Client: The target is a YCII-related domain-containing protein from Hyphomicrobiales. What kind of site does it offer?

Consultant: The modelled site combines helices with an adjacent strand. Every structure and binding verdict here comes from computation, and none from experiment.

Client: The target sequence is: MLIVRLAYNAPGKENERAQNLAAHSAHLRSGMAKLLQSGPIYAADGERVGALIVFDAQDFAEVEAFSAADPFVSSGVYNEVRLMRWEKTIG

The starting nanobody is: QVQLQESGGGVVGPGGSLRLACAFSGRTSSISLAAWFRQTPGEERDFVAAIIEADRSTSYGDFVEGRFTITRDNAKNTVNLQMNFLKPEDTADYYCAAFVRIAPGIHRFYWGQGTQVTVSS

Folding the sequences together gives this model.
């Protein structure tokens, strides 16, 4: 199934982001989950507010485990994570 | 629906040790990760340590340099931070945090009130 993850940045975590960026990138590329698309998201004023990932996963628990192991979650770079099932109808 | 309460802060000389504890109450089965952060006045909160509930793997901020140890006590519903070889630079308010599943598919950090650690030179 396709699962969308929206992860939202905590304010003022620029240092933690810099410290954990390499580990976060390695986690995304680890093969622990199948990522179809990944990228930053921005508010209308151009502020980077988080990231979106589209997973091809067996269930929500697989993506929950991936998120719990994400260095950006454990270091507090992300303040909130939302998971939703998604159906691609156009594209 | 998770409450966090820190304890164990205080004043210590350089090179000393303190043990911080954080008690969880409420819906503690929904905690996926427990952590400690610290903050000095006028600055953002810095990551100190985290422990993942599922496999007890740990991570630390670079400034920790092997001096601190995070542990989880499921029987007491606590997360603890053993701090050794304390330096004046470690002076801060220390905050307990938990990453909690608050609804299906929604996870959010919850924070304690903080406990002051002062390392006097």
């Amino acid at each position: 199934m396709l699962i969308v993850r929206l992860a939202y940045n905590a304010p003022g975590k620029e240092n933690e982001r810099a410290q954990n960026l390499a580990a976060h990138s390695a986690h995304l590329r680890s093969g622990m989950a199948k990522l179809l698309q990944s990228g930053p998201i921005y508010a209308a004023d151009g502020e980077r507010v988080g990231a979106l990932i589209v997973f091809d996963a067996q269930d929500f628990a697989e993506v929950e485990a991936f998120s719990a192991a994400d260095p950006f979650v454990s270091s507090g770079v992300y303040n909130e994570v939302r998971l939703m099932r998604w159906e691609k109808t156009i594209g | 629906q998770v409450q966090l309460q820190e304890s164990g802060g205080g004043v210590v000389g350089p090179g000393g040790s303190l043990r911080l504890a954080c008690a969880f109450s409420g819906r503690t089965s929904s905690i996926s990760l427990a952590a400690w952060f610290r903050q000095t006045p006028g600055e953002e909160r810095d990551f100190v340590a985290a422990i993942i509930e599922a496999d007890r793997s740990t991570s630390y901020g670079d400034f920790v340099e092997g001096r601190f140890t995070i542990t989880r006590d499921n029987a007491k519903n606590t997360v603890n931070l053993q701090m050794n070889f304390l330096k004046p630079e470690d002076t801060a308010d220390y905050y307990c945090a938990a990453f909690v599943r608050i609804a299906p598919g929604i996870h959010r950090f919850y924070w304690g009130q903080g406990t002051q650690v002062t390392v006097s030179s």

Numbering runs sequentially along each chain, not by an antibody scheme. Each mutant is compared with its parent, the best design so far.

The starting binder has no reliable pose, so its residues have no assignable contacts. With tyrosine in place of its CDR3 residue Phe99, does it hold the target better or worse than the parent?

Consultant: Worse, in the prediction. The added hydroxyl brings no dependable pose, so the cause is unclear.

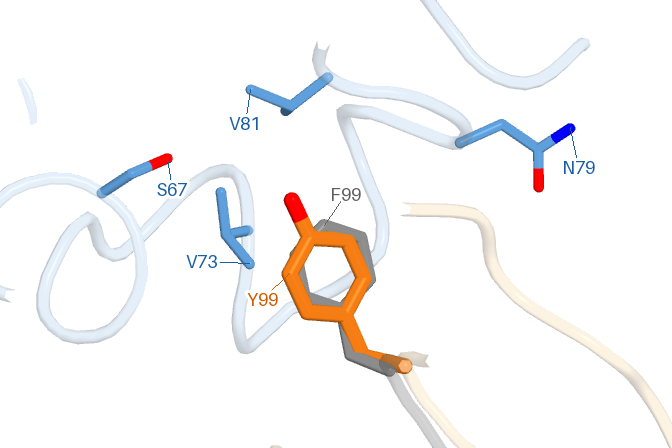
Tyrosine replacing Phe99 beside target Val73 and Val81, with the old side chain gray, the new one orange and target residues blue. Throughout, dashed lines are the polar contacts of just the one model drawn; a bond that most other predictions lack is treated as absent in the text.

Client: Does leucine in place of Phe99 weaken or strengthen the grip?

Consultant: It is predicted to weaken it. Leucine keeps the hydrophobicity without the ring, and the pose stays uncertain.

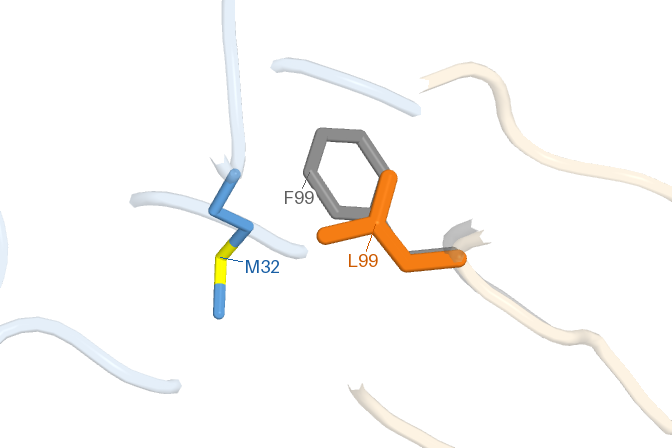
Leucine replacing Phe99, with the old binder overlaid on the new pose and target Met32 drawn.

Client: What is the expected effect of isoleucine in place of Arg108, also in CDR3?

Consultant: It is expected to diminish binding. A positive charge goes, but there is no trustworthy pose to show whether that matters.

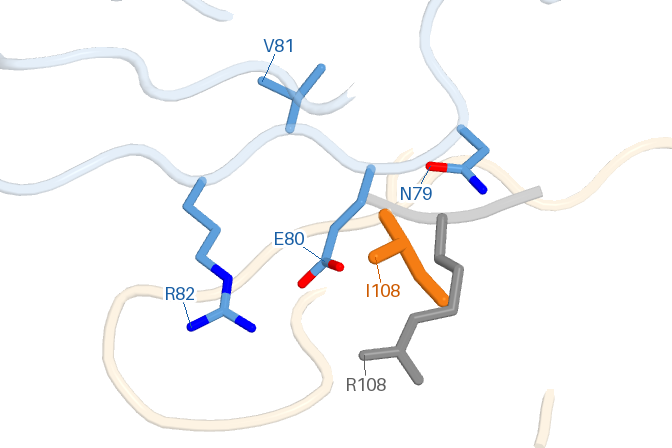
Isoleucine replacing Arg108, with target Glu80 and Arg82.

Client: Does histidine in place of Ser59, in CDR2, impair binding?

Consultant: Yes, according to the model. The bulkier side chain leaves the binder unsettled, with no contacts to interpret.

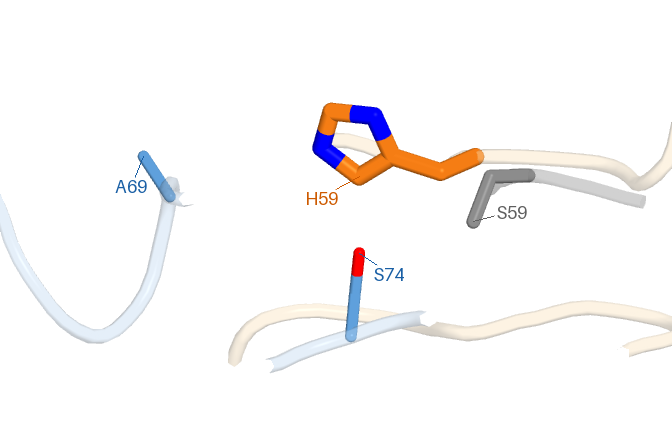
Histidine replacing Ser59, with target Ala69 and Ser74.

Client: Give a verdict on methionine in place of Phe99: tighter, looser or the same?

Consultant: Looser, as computed, and again without a reliable pose. A flexible hydrophobic chain appears to be no substitute for the ring.

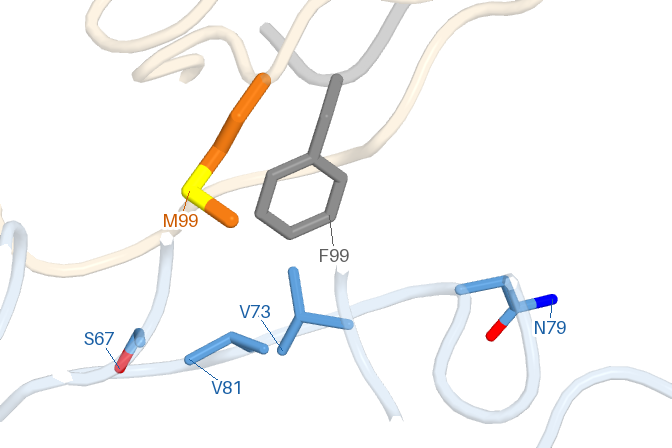
Methionine replacing Phe99, with target Val73 and Val81.

Client: Do aspartate in place of Ser59 and arginine in place of CDR3's Ile106 together favour binding or disfavour it?

Consultant: They are predicted to disfavour it. The pose is still unresolved, and neither new charge can be blamed individually.

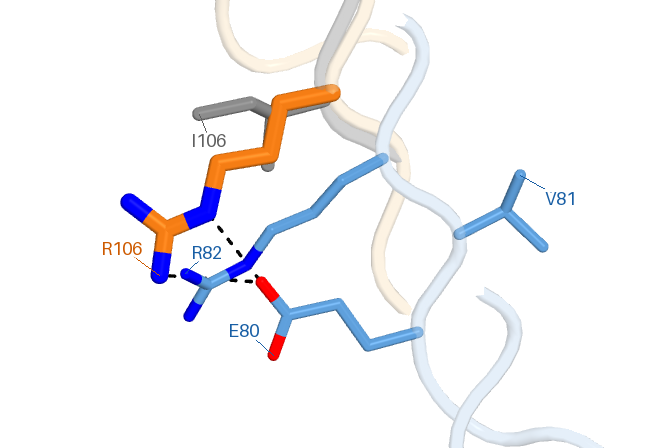
Arginine replacing Ile106, with target Glu80, Val81 and Arg82.

Client: Is binding better or worse with serine in place of Arg101 and tyrosine in place of Phe109, both in CDR3?

Consultant: Better, the model says, and a credible pose appears. Ser101 makes no steady contact. Tyr109 rests against target Ala68, Val73 and Ser74 and hydrogen-bonds to the Ala68 backbone, as phenylalanine's side chain cannot. That suggests an anchor, though this mutant alone cannot separate the substitutions. It becomes the parent.

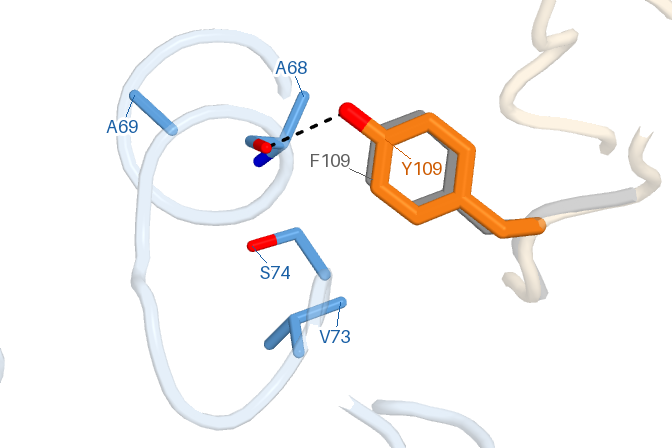
Tyrosine replacing Phe109, with the old binder overlaid on the new pose near target Ala68, Val73 and Ser74.

Client: Binder Gly105 pairs its backbone with target Leu83, and Tyr109 sits as you describe. Do glutamine in place of Gly105 and glutamate in place of Tyr109 weaken or strengthen the grip?

Consultant: They weaken the predicted grip greatly, and the pose becomes unreliable. Swapping a packed ring for a charge is a plausible cause, but glutamine may contribute.

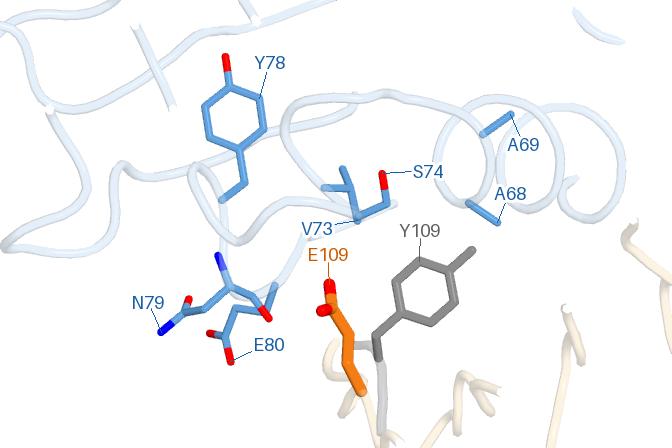
Glutamate replacing Tyr109, overlaid on the parent's pose near target Ala68, Val73 and Ser74.

Client: Ser101 has no lasting target contact. What should I expect from arginine in its place?

Consultant: It is expected to enhance binding, and it is kept. Arginine makes no steady contact either, so contacts do not explain the gain. This new parent differs from the start only by Tyr109, which isolates the tyrosine's benefit.

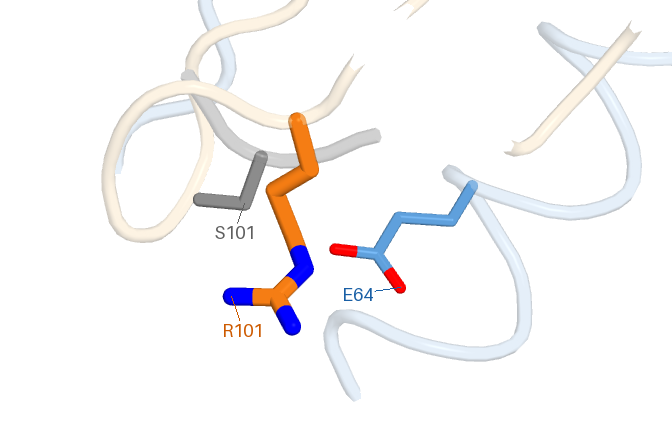
Arginine replacing Ser101, with target Glu64.

Client: Phe99 now lies against target Val73 and Val81. Does valine in place of Phe99 impair binding?

Consultant: Yes, severely in the prediction, and no dependable pose remains. Valine is probably too short to cover that hydrophobic patch. Since tyrosine, leucine and methionine also lose, albeit in an unsettled parent, the preference seems specific to phenylalanine.

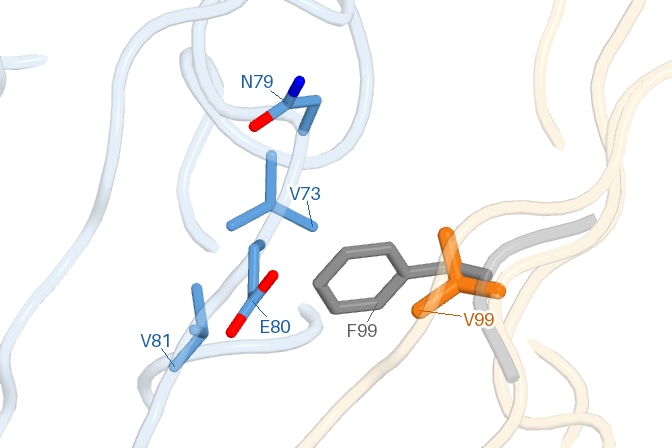
Valine replacing Phe99, overlaid on the parent's pose near target Val73 and Val81.

Client: Binder Ser59 grazes target Ser74. In this parent, Tyr109 hydrogen-bonds to the backbones of target Val73, Ser74 and Asn79, and leans on Gly76 and Asn79. With alanine in place of Ser59 and leucine in place of Tyr109, is binding tighter, looser or the same?

Consultant: Far looser, as modelled, with the pose in doubt. Leucine lacks both ring and hydroxyl, making it the likelier cause, but alanine is not tested alone.

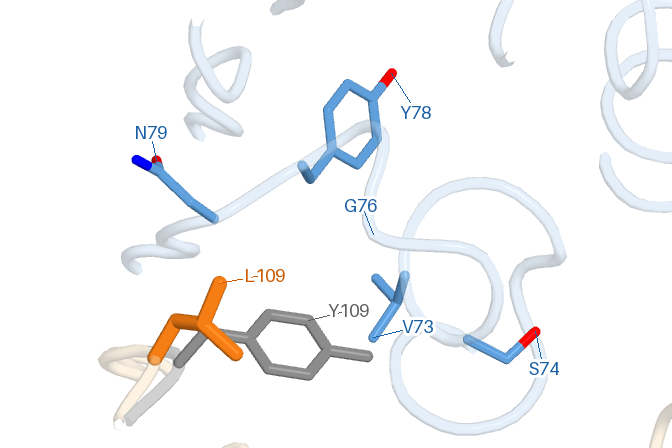
Leucine replacing Tyr109, overlaid on the parent's pose near target Val73, Ser74 and Asn79.

Client: His107, in CDR3, touches target Glu64 and pairs its backbone with Val81. Does phenylalanine in place of His107 favour binding or disfavour it?

Consultant: It favours predicted binding and is carried forward. Both contacts persist, and Phe99 gains contact with target Glu80, although binder Glu44 comes near the like-charged target Glu16. A larger, less polar ring may fit better beside the paired backbones.

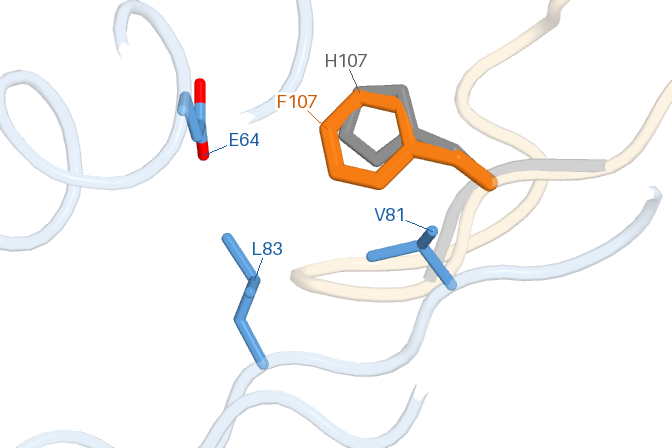
Phenylalanine replacing His107, with target Glu64, Val81 and Leu83.

Client: Binder Arg108 forms a salt bridge with target Glu80 but lies near the like-charged Arg82; Ser59 still just brushes Ser74. Is binding better or worse with histidine in place of Ser59 and tryptophan in place of Arg108?

Consultant: Far worse, by prediction, with no reliable pose. Tryptophan cannot form that salt bridge, but histidine already loses alone in the starting binder, so both may contribute.

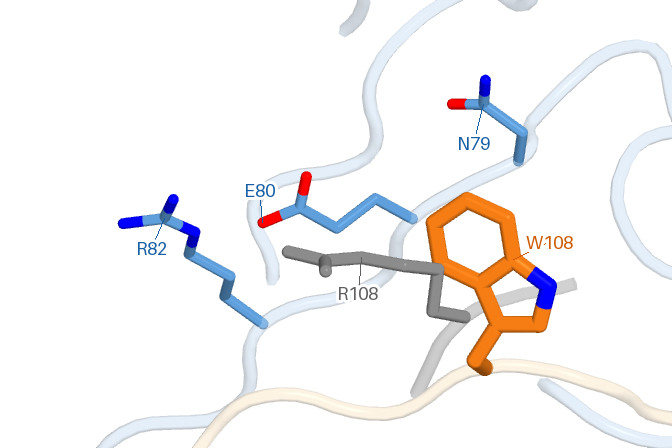
Tryptophan replacing Arg108, with target Asn79, Glu80 and Arg82.

Client: Tyr109 retains its hydrogen bonds and its packing on target Gly76 and Asn79. Does asparagine in place of Tyr109 weaken or strengthen the grip?

Consultant: It weakens the computed grip sharply. Asn109 still hydrogen-bonds to the backbones of target Val73, Tyr78 and Asn79, but the packing disappears, and contacts shift at binder Leu33, Phe37 and Glu44. Hydrogen bonding alone seems insufficient. With phenylalanine also inferior, this position apparently needs ring and hydroxyl together.

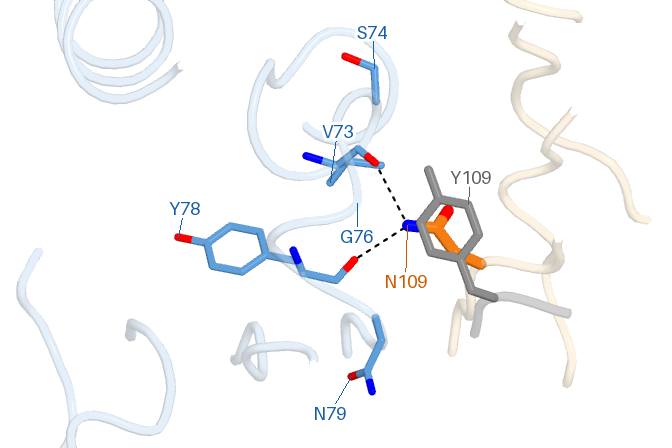
Asparagine replacing Tyr109, with target Val73, Tyr78 and Asn79.

Client: Gly105 still pairs with target Leu83, and Arg108 sits near Glu80 and Arg82. What is the expected effect of glutamate in place of Gly105 with lysine in place of Arg108?

Consultant: They are expected to enhance binding, and both are kept. Glu105 preserves the backbone bond, forms a salt bridge with target Arg82 and touches Met84. Lys108 rests on Glu80, giving up the salt bridge but also the like-charge contact with Arg82. The pose shifts, and binder Ser32 gains a hydrogen bond to target Glu64. Better charge matching around Arg82 may explain the gain, but neither substitution earns sole credit.

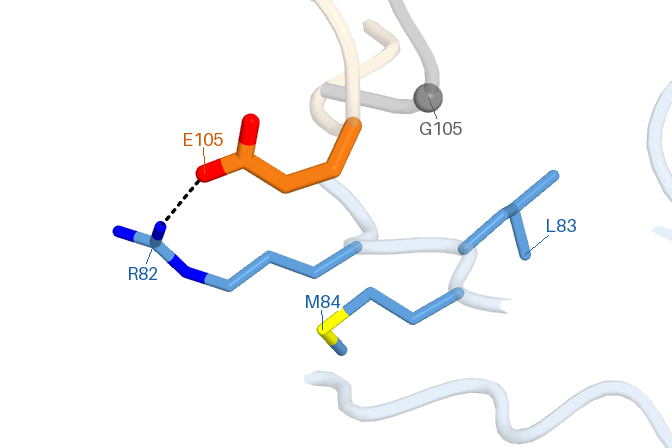
Glutamate replacing Gly105, with target Arg82, Leu83 and Met84.

Client: Ile102, in CDR3, only skims target Glu80. Does histidine in place of Ile102 impair binding?

Consultant: No, it improves predicted binding and is retained. His102 has no steady target contact, while framework Glu44 gains a hydrogen bond to target Asn20. Any benefit is probably indirect; the local contacts do not explain it.

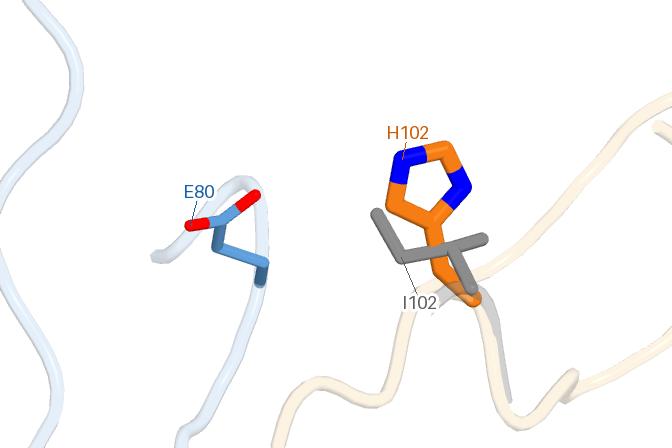
Histidine replacing Ile102, with target Glu80.

Client: Which design is best overall?

Consultant: That last mutant, with His102, Glu105, Phe107, Lys108 and Tyr109. It has a confident modelled interface and far better predicted binding than the start.

Its sequence is: QVQLQESGGGVVGPGGSLRLACAFSGRTSSISLAAWFRQTPGEERDFVAAIIEADRSTSYGDFVEGRFTITRDNAKNTVNLQMNFLKPEDTADYYCAAFVRHAPEIFKYYWGQGTQVTVSS

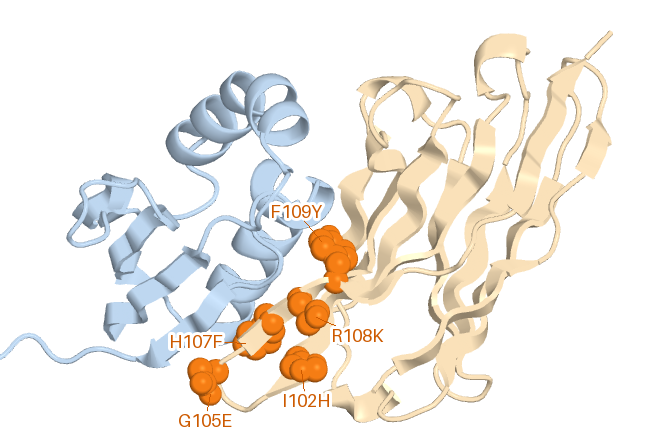
The final complex, with the target pale blue, the binder pale orange and side chains differing from the start as orange spheres.

Client: What does this target want from a binder?

Consultant: The predictions favour a CDR3 that runs along the target's strand, pairing backbones at binder positions 105 and 107 with Leu83 and Val81, and presents aromatic rings to the neighbouring helices. That means phenylalanine at 99 against target Glu64, Ser67, Ala68 and Val73; phenylalanine at 107 against Glu64 and Leu83; and tyrosine at 109, packing around Val73 and bonding to the target's backbone.

They also favour Glu105 and Lys108 as a pair, facing target Arg82 and Glu80, with Ile106 lying against both target residues, although the Glu105 salt bridge is absent from the final model. Arg101 and His102 help without steady contacts. Binder Ser32, Leu33, Phe37, Glu44 and Ile52 add supporting contacts whose preferences are untested.

The predictions argue against replacing Phe99 or stripping Tyr109 of its ring or hydroxyl. Less firmly, they discourage hydrophobic residues at 108 and changes to Ser59.